Side-chain swaps in a minibinder against an NTF2 family protein

A leucine on one of the target's helices sits among acidic residues, with a proline-bearing loop nearby. This site belongs to a nuclear transport factor 2 family protein from Actinomycetes, and the binder is a helical, 64-residue miniprotein.

Target: MPTSASDPTRSSAEQVAAFCAALSAGRAADAQVLLAPHVTWWVGGSVPGLSGTREGLEVCDLIENVLAASTDGCLRFTPRSWTVQGSRVALEALVEAELQTGRQYRNEYHFAFTVEQQRITSVRAYLDTEHLRETFAGQEPHTY

Starting binder: LTEEDRRLLETRAEFMGAAAKRARRKGEDFSEQKEARFAKYRRDFPGMTDEDLAAFRRRVEELE

All structures and outcomes here are computed, and none has been checked by experiment. Each mutant is compared with the parent, the best design up to that point.

Histidine in place of Thr11, phenylalanine in place of Ala13 and leucine in place of Phe15 make predicted binding far weaker. No reliable pose emerges. In the parent, Phe15 lies against the target's Leu35, Ala36, Pro37, Gly56, Leu57 and Cys60, so disturbing this largely nonpolar patch may contribute.

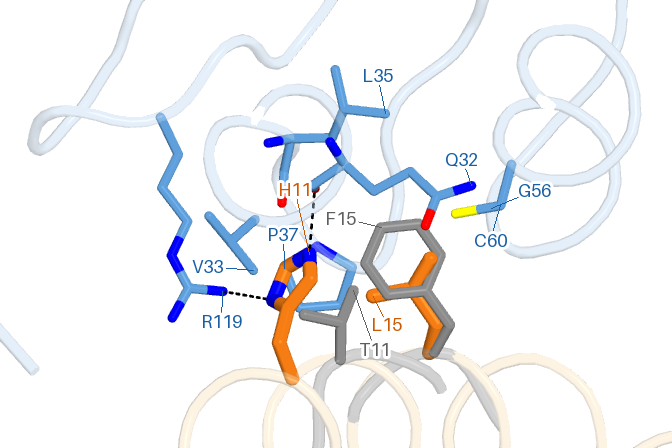
Leu15 and His11 near the target's Gln32, Pro37 and Cys60, with old side chains gray, new ones orange and target residues blue. These views use one predicted model apiece and draw its polar contacts as dashes; some don't hold up in repeat predictions, and the text doesn't count them.

With leucine in place of Arg12, histidine in place of Arg22 and lysine in place of Arg37, the mutant underperforms badly in silico. Lys37 preserves the salt bridge to the target's Asp61. Leu12, however, gives up the target's Gln32 and Glu64, and His22 only grazes its Glu55, so lost polar pairings are the likelier cause.

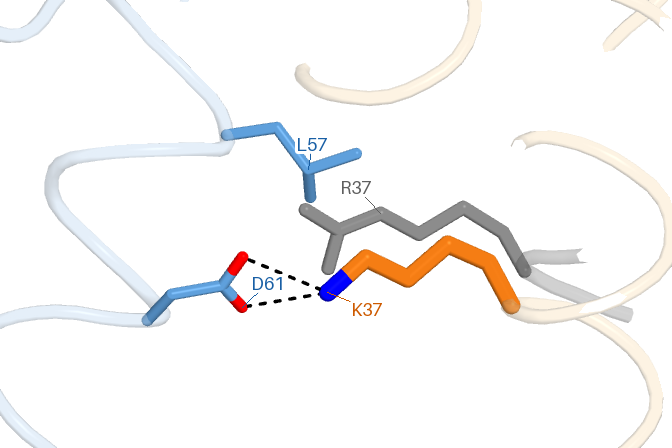
Lysine in place of Arg37, beside the target's Leu57 and Asp61.

Isoleucine in place of Thr11 and tyrosine in place of Arg37 strengthen the modelled interaction. On the first helix, Ile11 extends the contact with the target's Gln32 to its nonpolar Ala29 and Val33. On the second, Tyr37 stays against the target's Leu57, while the binder's Lys40 takes over the Asp61 salt bridge. This becomes the parent.

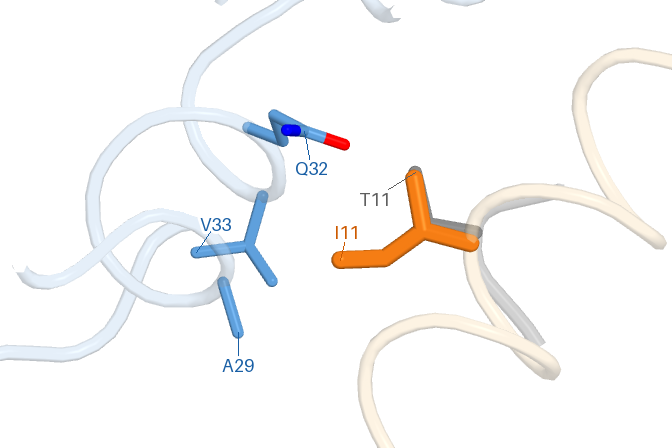
Isoleucine in place of Thr11, with the target's Ala29, Gln32 and Val33.

The mutant with leucine in place of Glu4, tyrosine in place of Arg7 and asparagine in place of Arg22 is expected to be a much weaker binder. Salt bridges to the target's Asp30 and Glu55 disappear with the arginines, and the pose shifts. Tyr7 finds the target's Val33, apparently poor compensation.

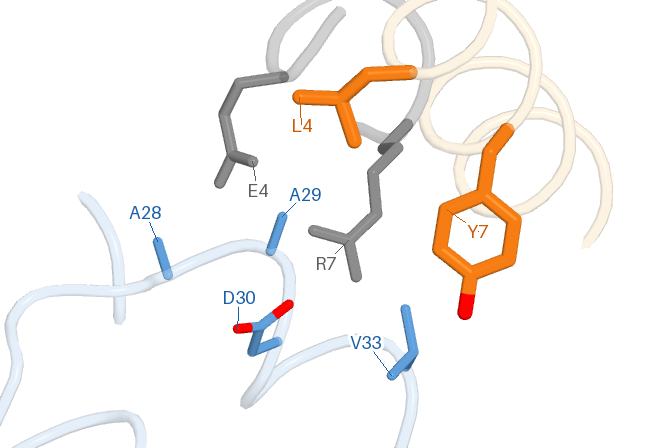
Tyr7 and Leu4 near the target's Ala29, Asp30 and Val33.

Asparagine in place of Ile11, lysine in place of Arg22 and tryptophan in place of Tyr37 sharply weaken predicted binding. Lys22 and Trp37 retain their predecessors' partners, whereas polar Asn11 lets go of the target's Ala29 and Val33. That is the visible loss, though not necessarily the whole cause.

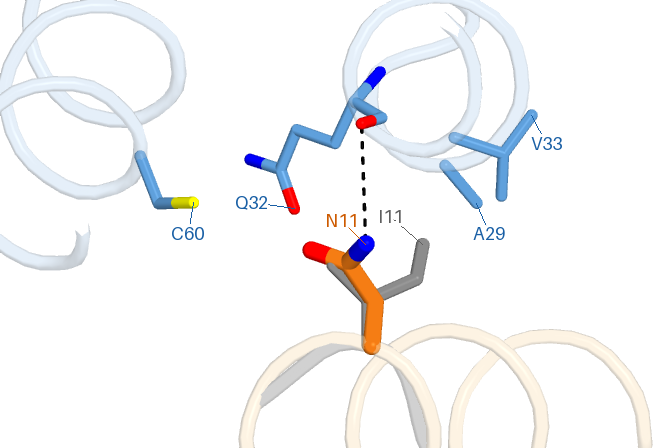
Asparagine in place of Ile11, near the target's Ala29, Gln32 and Val33.

With lysine in place of Glu14, methionine in place of Phe15 and tryptophan in place of Lys40, the modelled interaction gets far weaker. The pose becomes uncertain. Glu14 pairs with the target's Arg119 in the parent, so lysine would bring like charges together, and tryptophan cannot replace Lys40's salt bridge.

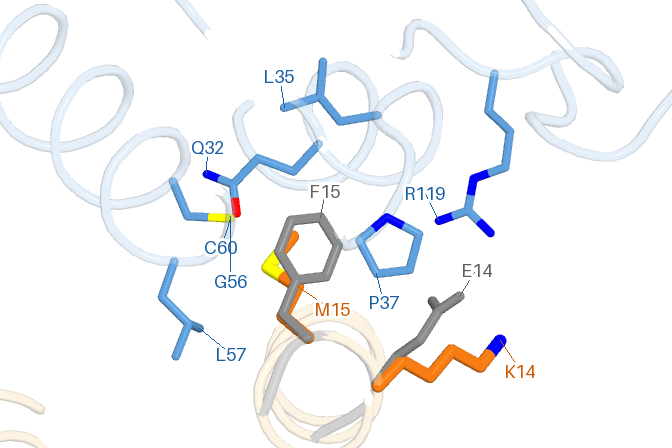
Met15 and Lys14 laid onto the parent's pose, near the target's Pro37, Leu57 and Arg119.

Glutamate in place of Ile11 together with leucine in place of Phe15 underperforms heavily in silico. Again there is no trustworthy pose. A carboxylate probably sits poorly by the target's Ala29 and Val33, and leucine may underfill the phenyl ring's space.

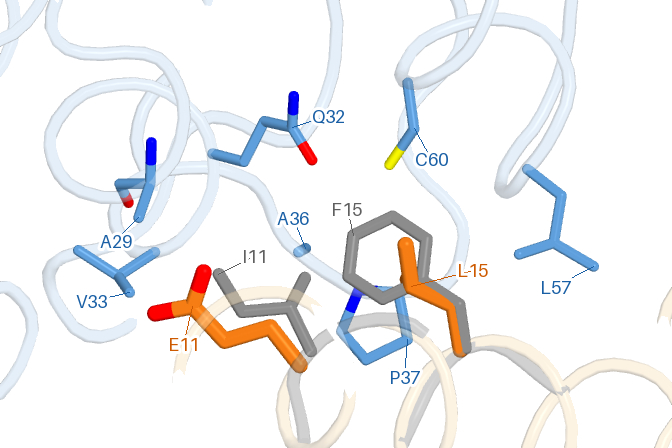
Leu15 and Glu11 laid onto the parent's pose, near the target's Val33, Pro37 and Leu57.

Lysine in place of Arg12, methionine in place of Phe15 and leucine in place of Phe45 give stronger predicted binding. Lys12 keeps the hydrogen bond to the target's Gln32 and the salt bridge to its Glu64. Flexible Met15 fits among the target's Leu35, Pro37, Leu57 and Cys60, so methionine alone seems unlikely to explain the earlier loss of pose. Leu45 lies in a loop off the interface. The binder's Lys40 now pairs with Glu64, while its Arg7 leaves the target's Asp30. All three swaps enter the parent.

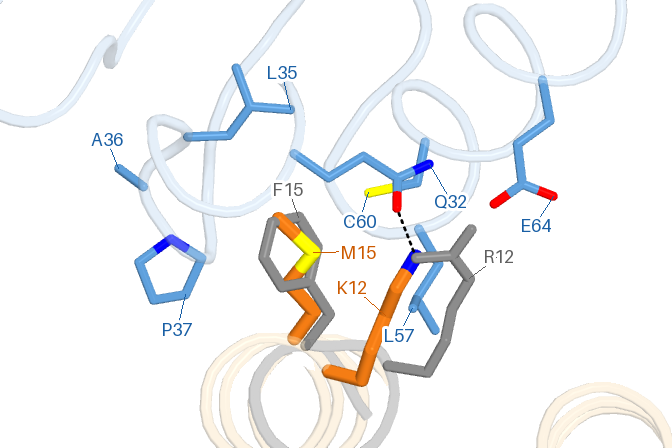
Met15 and Lys12 with the target's Gln32, Leu35, Pro37, Leu57 and Glu64.

Serine in place of Ala19, methionine in place of Arg22 and tryptophan in place of Tyr41 weaken the modelled interaction. Trp41 gains a hold on the target's Leu57, which Ser19 merely brushes, but uncharged Met22 abandons the target's Glu55. That loss plausibly outweighs the added packing.

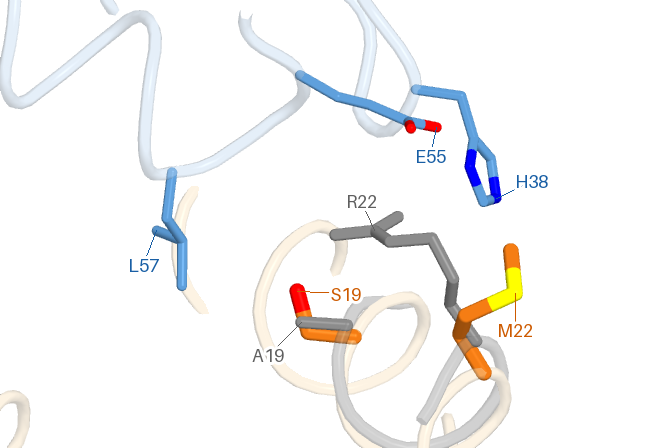
Met22 and Ser19 near the target's His38, Glu55 and Leu57.

With lysine in place of Ala36 and alanine in place of Gly47, predicted binding is much weaker. Neither position touches the target consistently, before or after, so the contacts offer no explanation.

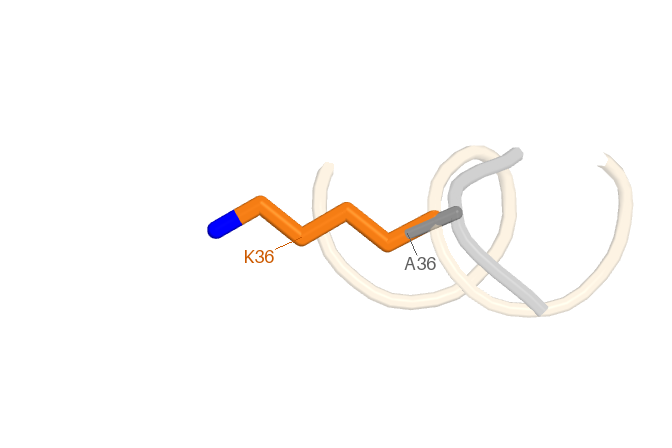
Lysine in place of Ala36, with no target residue close enough to draw.

The mutant with glutamate in place of Asp5, threonine in place of Ile11 and alanine in place of Gly47 outperforms the parent in silico. By now Ile11 touches only the target's Val33, which threonine, also beta-branched, reaches too. The binder's Ala18 gains the target's Pro37, but Glu5 and Ala47 make no lasting contact, leaving the cause unclear. Ala47 is evidently tolerable here, casting suspicion on Lys36 in the previous mutant. This is the new parent.

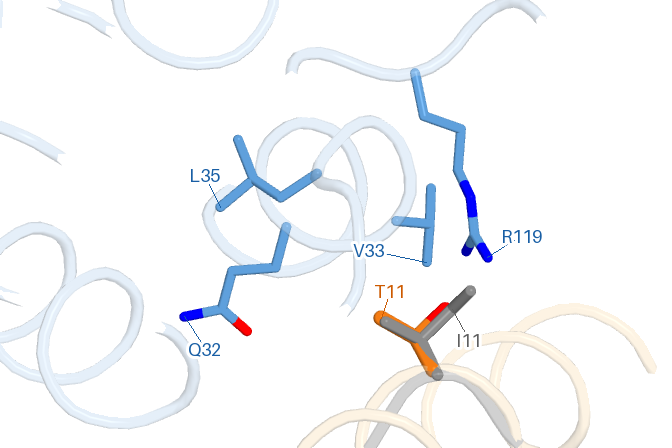
Threonine in place of Ile11, near the target's Gln32, Val33 and Leu35.

Valine in place of Met15, glutamine in place of Ala18 and lysine in place of Arg22 yield what is expected to be a far weaker binder. Short Val15 misses the target's Leu35, and Lys22 keeps the Glu55 salt bridge without arginine's packing. Gln18 retains the target's Pro37 and His38. Reduced reach may be the common problem.

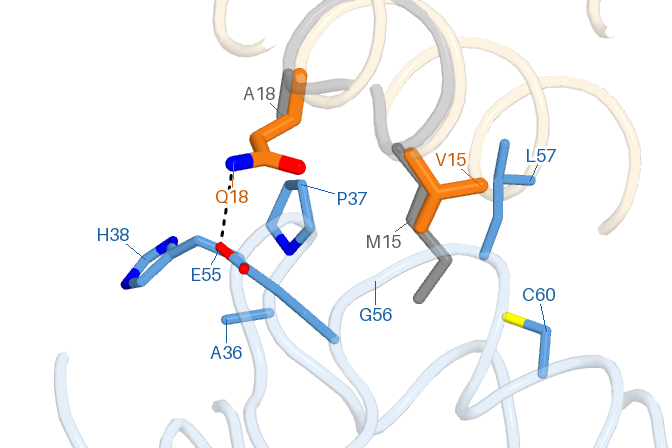
Val15 and Gln18 with the target's Pro37, His38, Leu57 and Cys60.

With aspartate in place of Leu8, threonine in place of Arg22 and alanine in place of Phe30, the modelled interaction gets weaker. Asp8 keeps the target's Ala29 but loses Val33, Thr22 falls short of its Glu55, and Ala30 gives up a faint touch on its Leu57. Any of these could contribute.

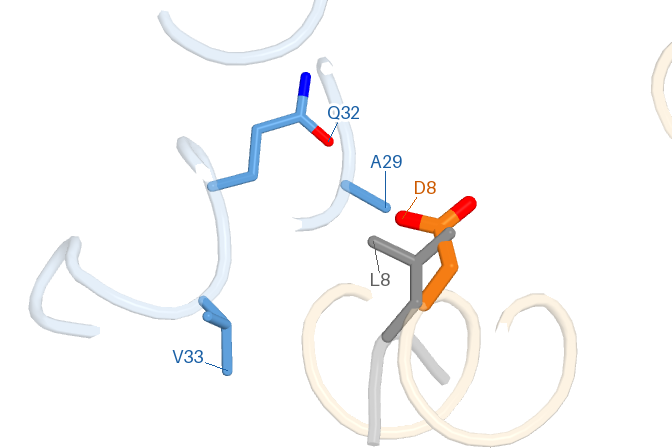
Aspartate in place of Leu8, beside the target's Ala29, Gln32 and Val33.

Tryptophan in place of Lys12, leucine in place of Met15 and tyrosine in place of Ala19 underperform in silico. Trp12 still hydrogen-bonds to the target's Gln32 but cannot form the Glu64 salt bridge, and Leu15 misses the target's Leu35. Tyr19 adds packing on the target's Leu57 and a hydrogen bond to its Glu58, seemingly not enough.

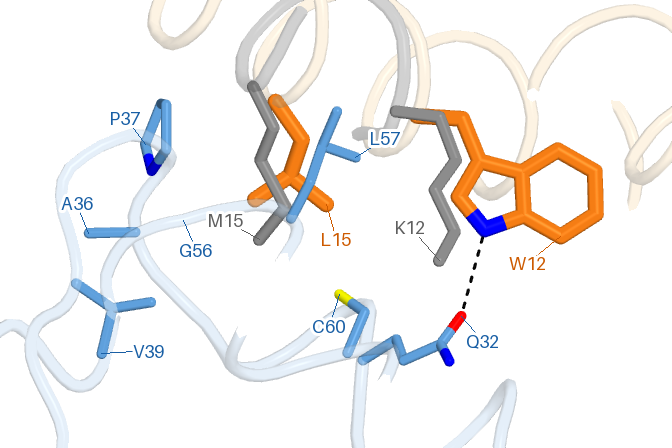
Leu15 and Trp12 near the target's Gln32, Pro37, Leu57 and Cys60.

Aspartate in place of Glu14 and tryptophan in place of Ala19 make predicted binding weaker. Asp14 still touches the target's Pro37 but, a methylene shorter, loses its Arg119. Trp19 spreads over the target's Glu55, Leu57 and Glu58, so extra contact area again brings no net gain.

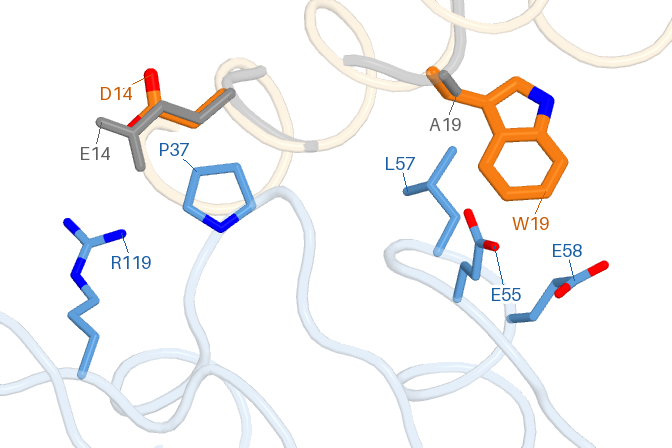
Trp19 and Asp14 with the target's Pro37, Glu55, Leu57, Glu58 and Arg119.

The mutant with valine in place of Met16, tryptophan in place of Phe30 and aspartate in place of Lys40 is expected to be a weaker binder. Val16 and Trp30 both rest on the target's Leu57, but the charge reversal removes the salt bridge to its Glu64, a likely cost. The binder's Ala18 also slips off the target's Pro37 and His38.

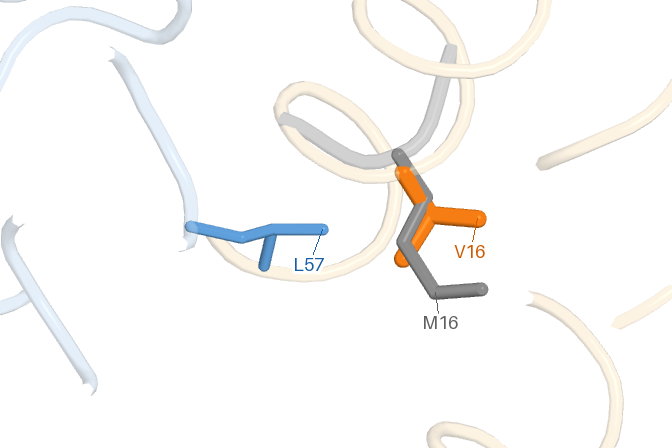
Valine in place of Met16, beside the target's Leu57.

Glutamine in place of Glu4, glutamine in place of Ala19 and alanine in place of Arg43 leave predicted binding essentially unchanged. Gln4 gains a hydrogen bond to the target's Asp30, Gln19 only skims its Leu57, and position 43 stays clear of it. The parent is retained.

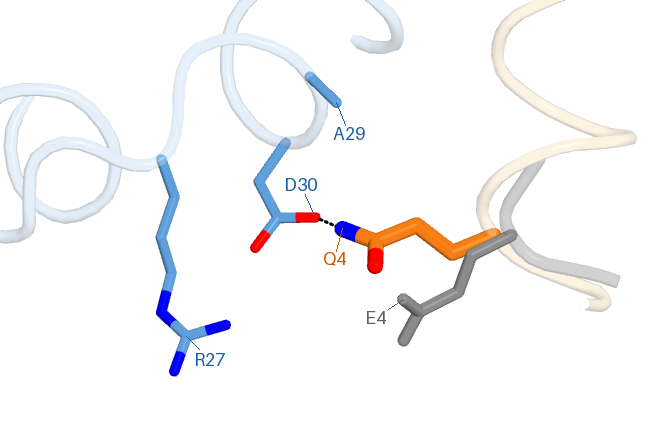
Glutamine in place of Glu4, near the target's Arg27, Ala29 and Asp30.

The best design is therefore that parent, which differs from the start by Glu5, Lys12, Met15, Tyr37, Leu45 and Ala47. It has a confidently modelled interface and far stronger predicted binding than the starting binder.

Final binder: LTEEERRLLETKAEMMGAAAKRARRKGEDFSEQKEAYFAKYRRDLPAMTDEDLAAFRRRVEELE

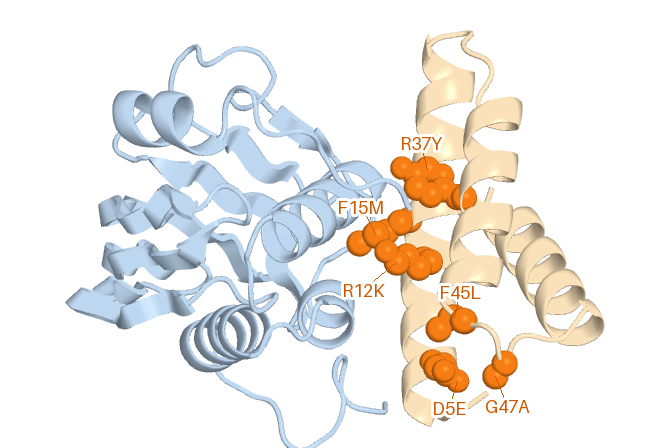
The final complex, with the target pale blue, the binder pale orange and side chains that differ from the start as orange spheres.

The predictions favor a nonpolar center ringed by complementary charges. At binder position 15, methionine or phenylalanine spans the target's Leu35, Pro37, Leu57 and Cys60, with Met16 and Tyr37 also covering Leu57. Leu8 and a beta-branched residue at 11 suit the target's Val33, and Ala18 meets its Pro37. Around them, the target's Arg119 calls for glutamate at 14, its Glu55 for arginine at 22, and its Glu64 for positive side chains at 12 and 40.

The predictions disfavor leucine or valine at 15, histidine, asparagine or glutamate at 11, and trading salt bridges for bulk. Every mutant replacing Arg22 underperforms, even with lysine. Because the swaps always come in groups, these preferences for single positions remain inferences.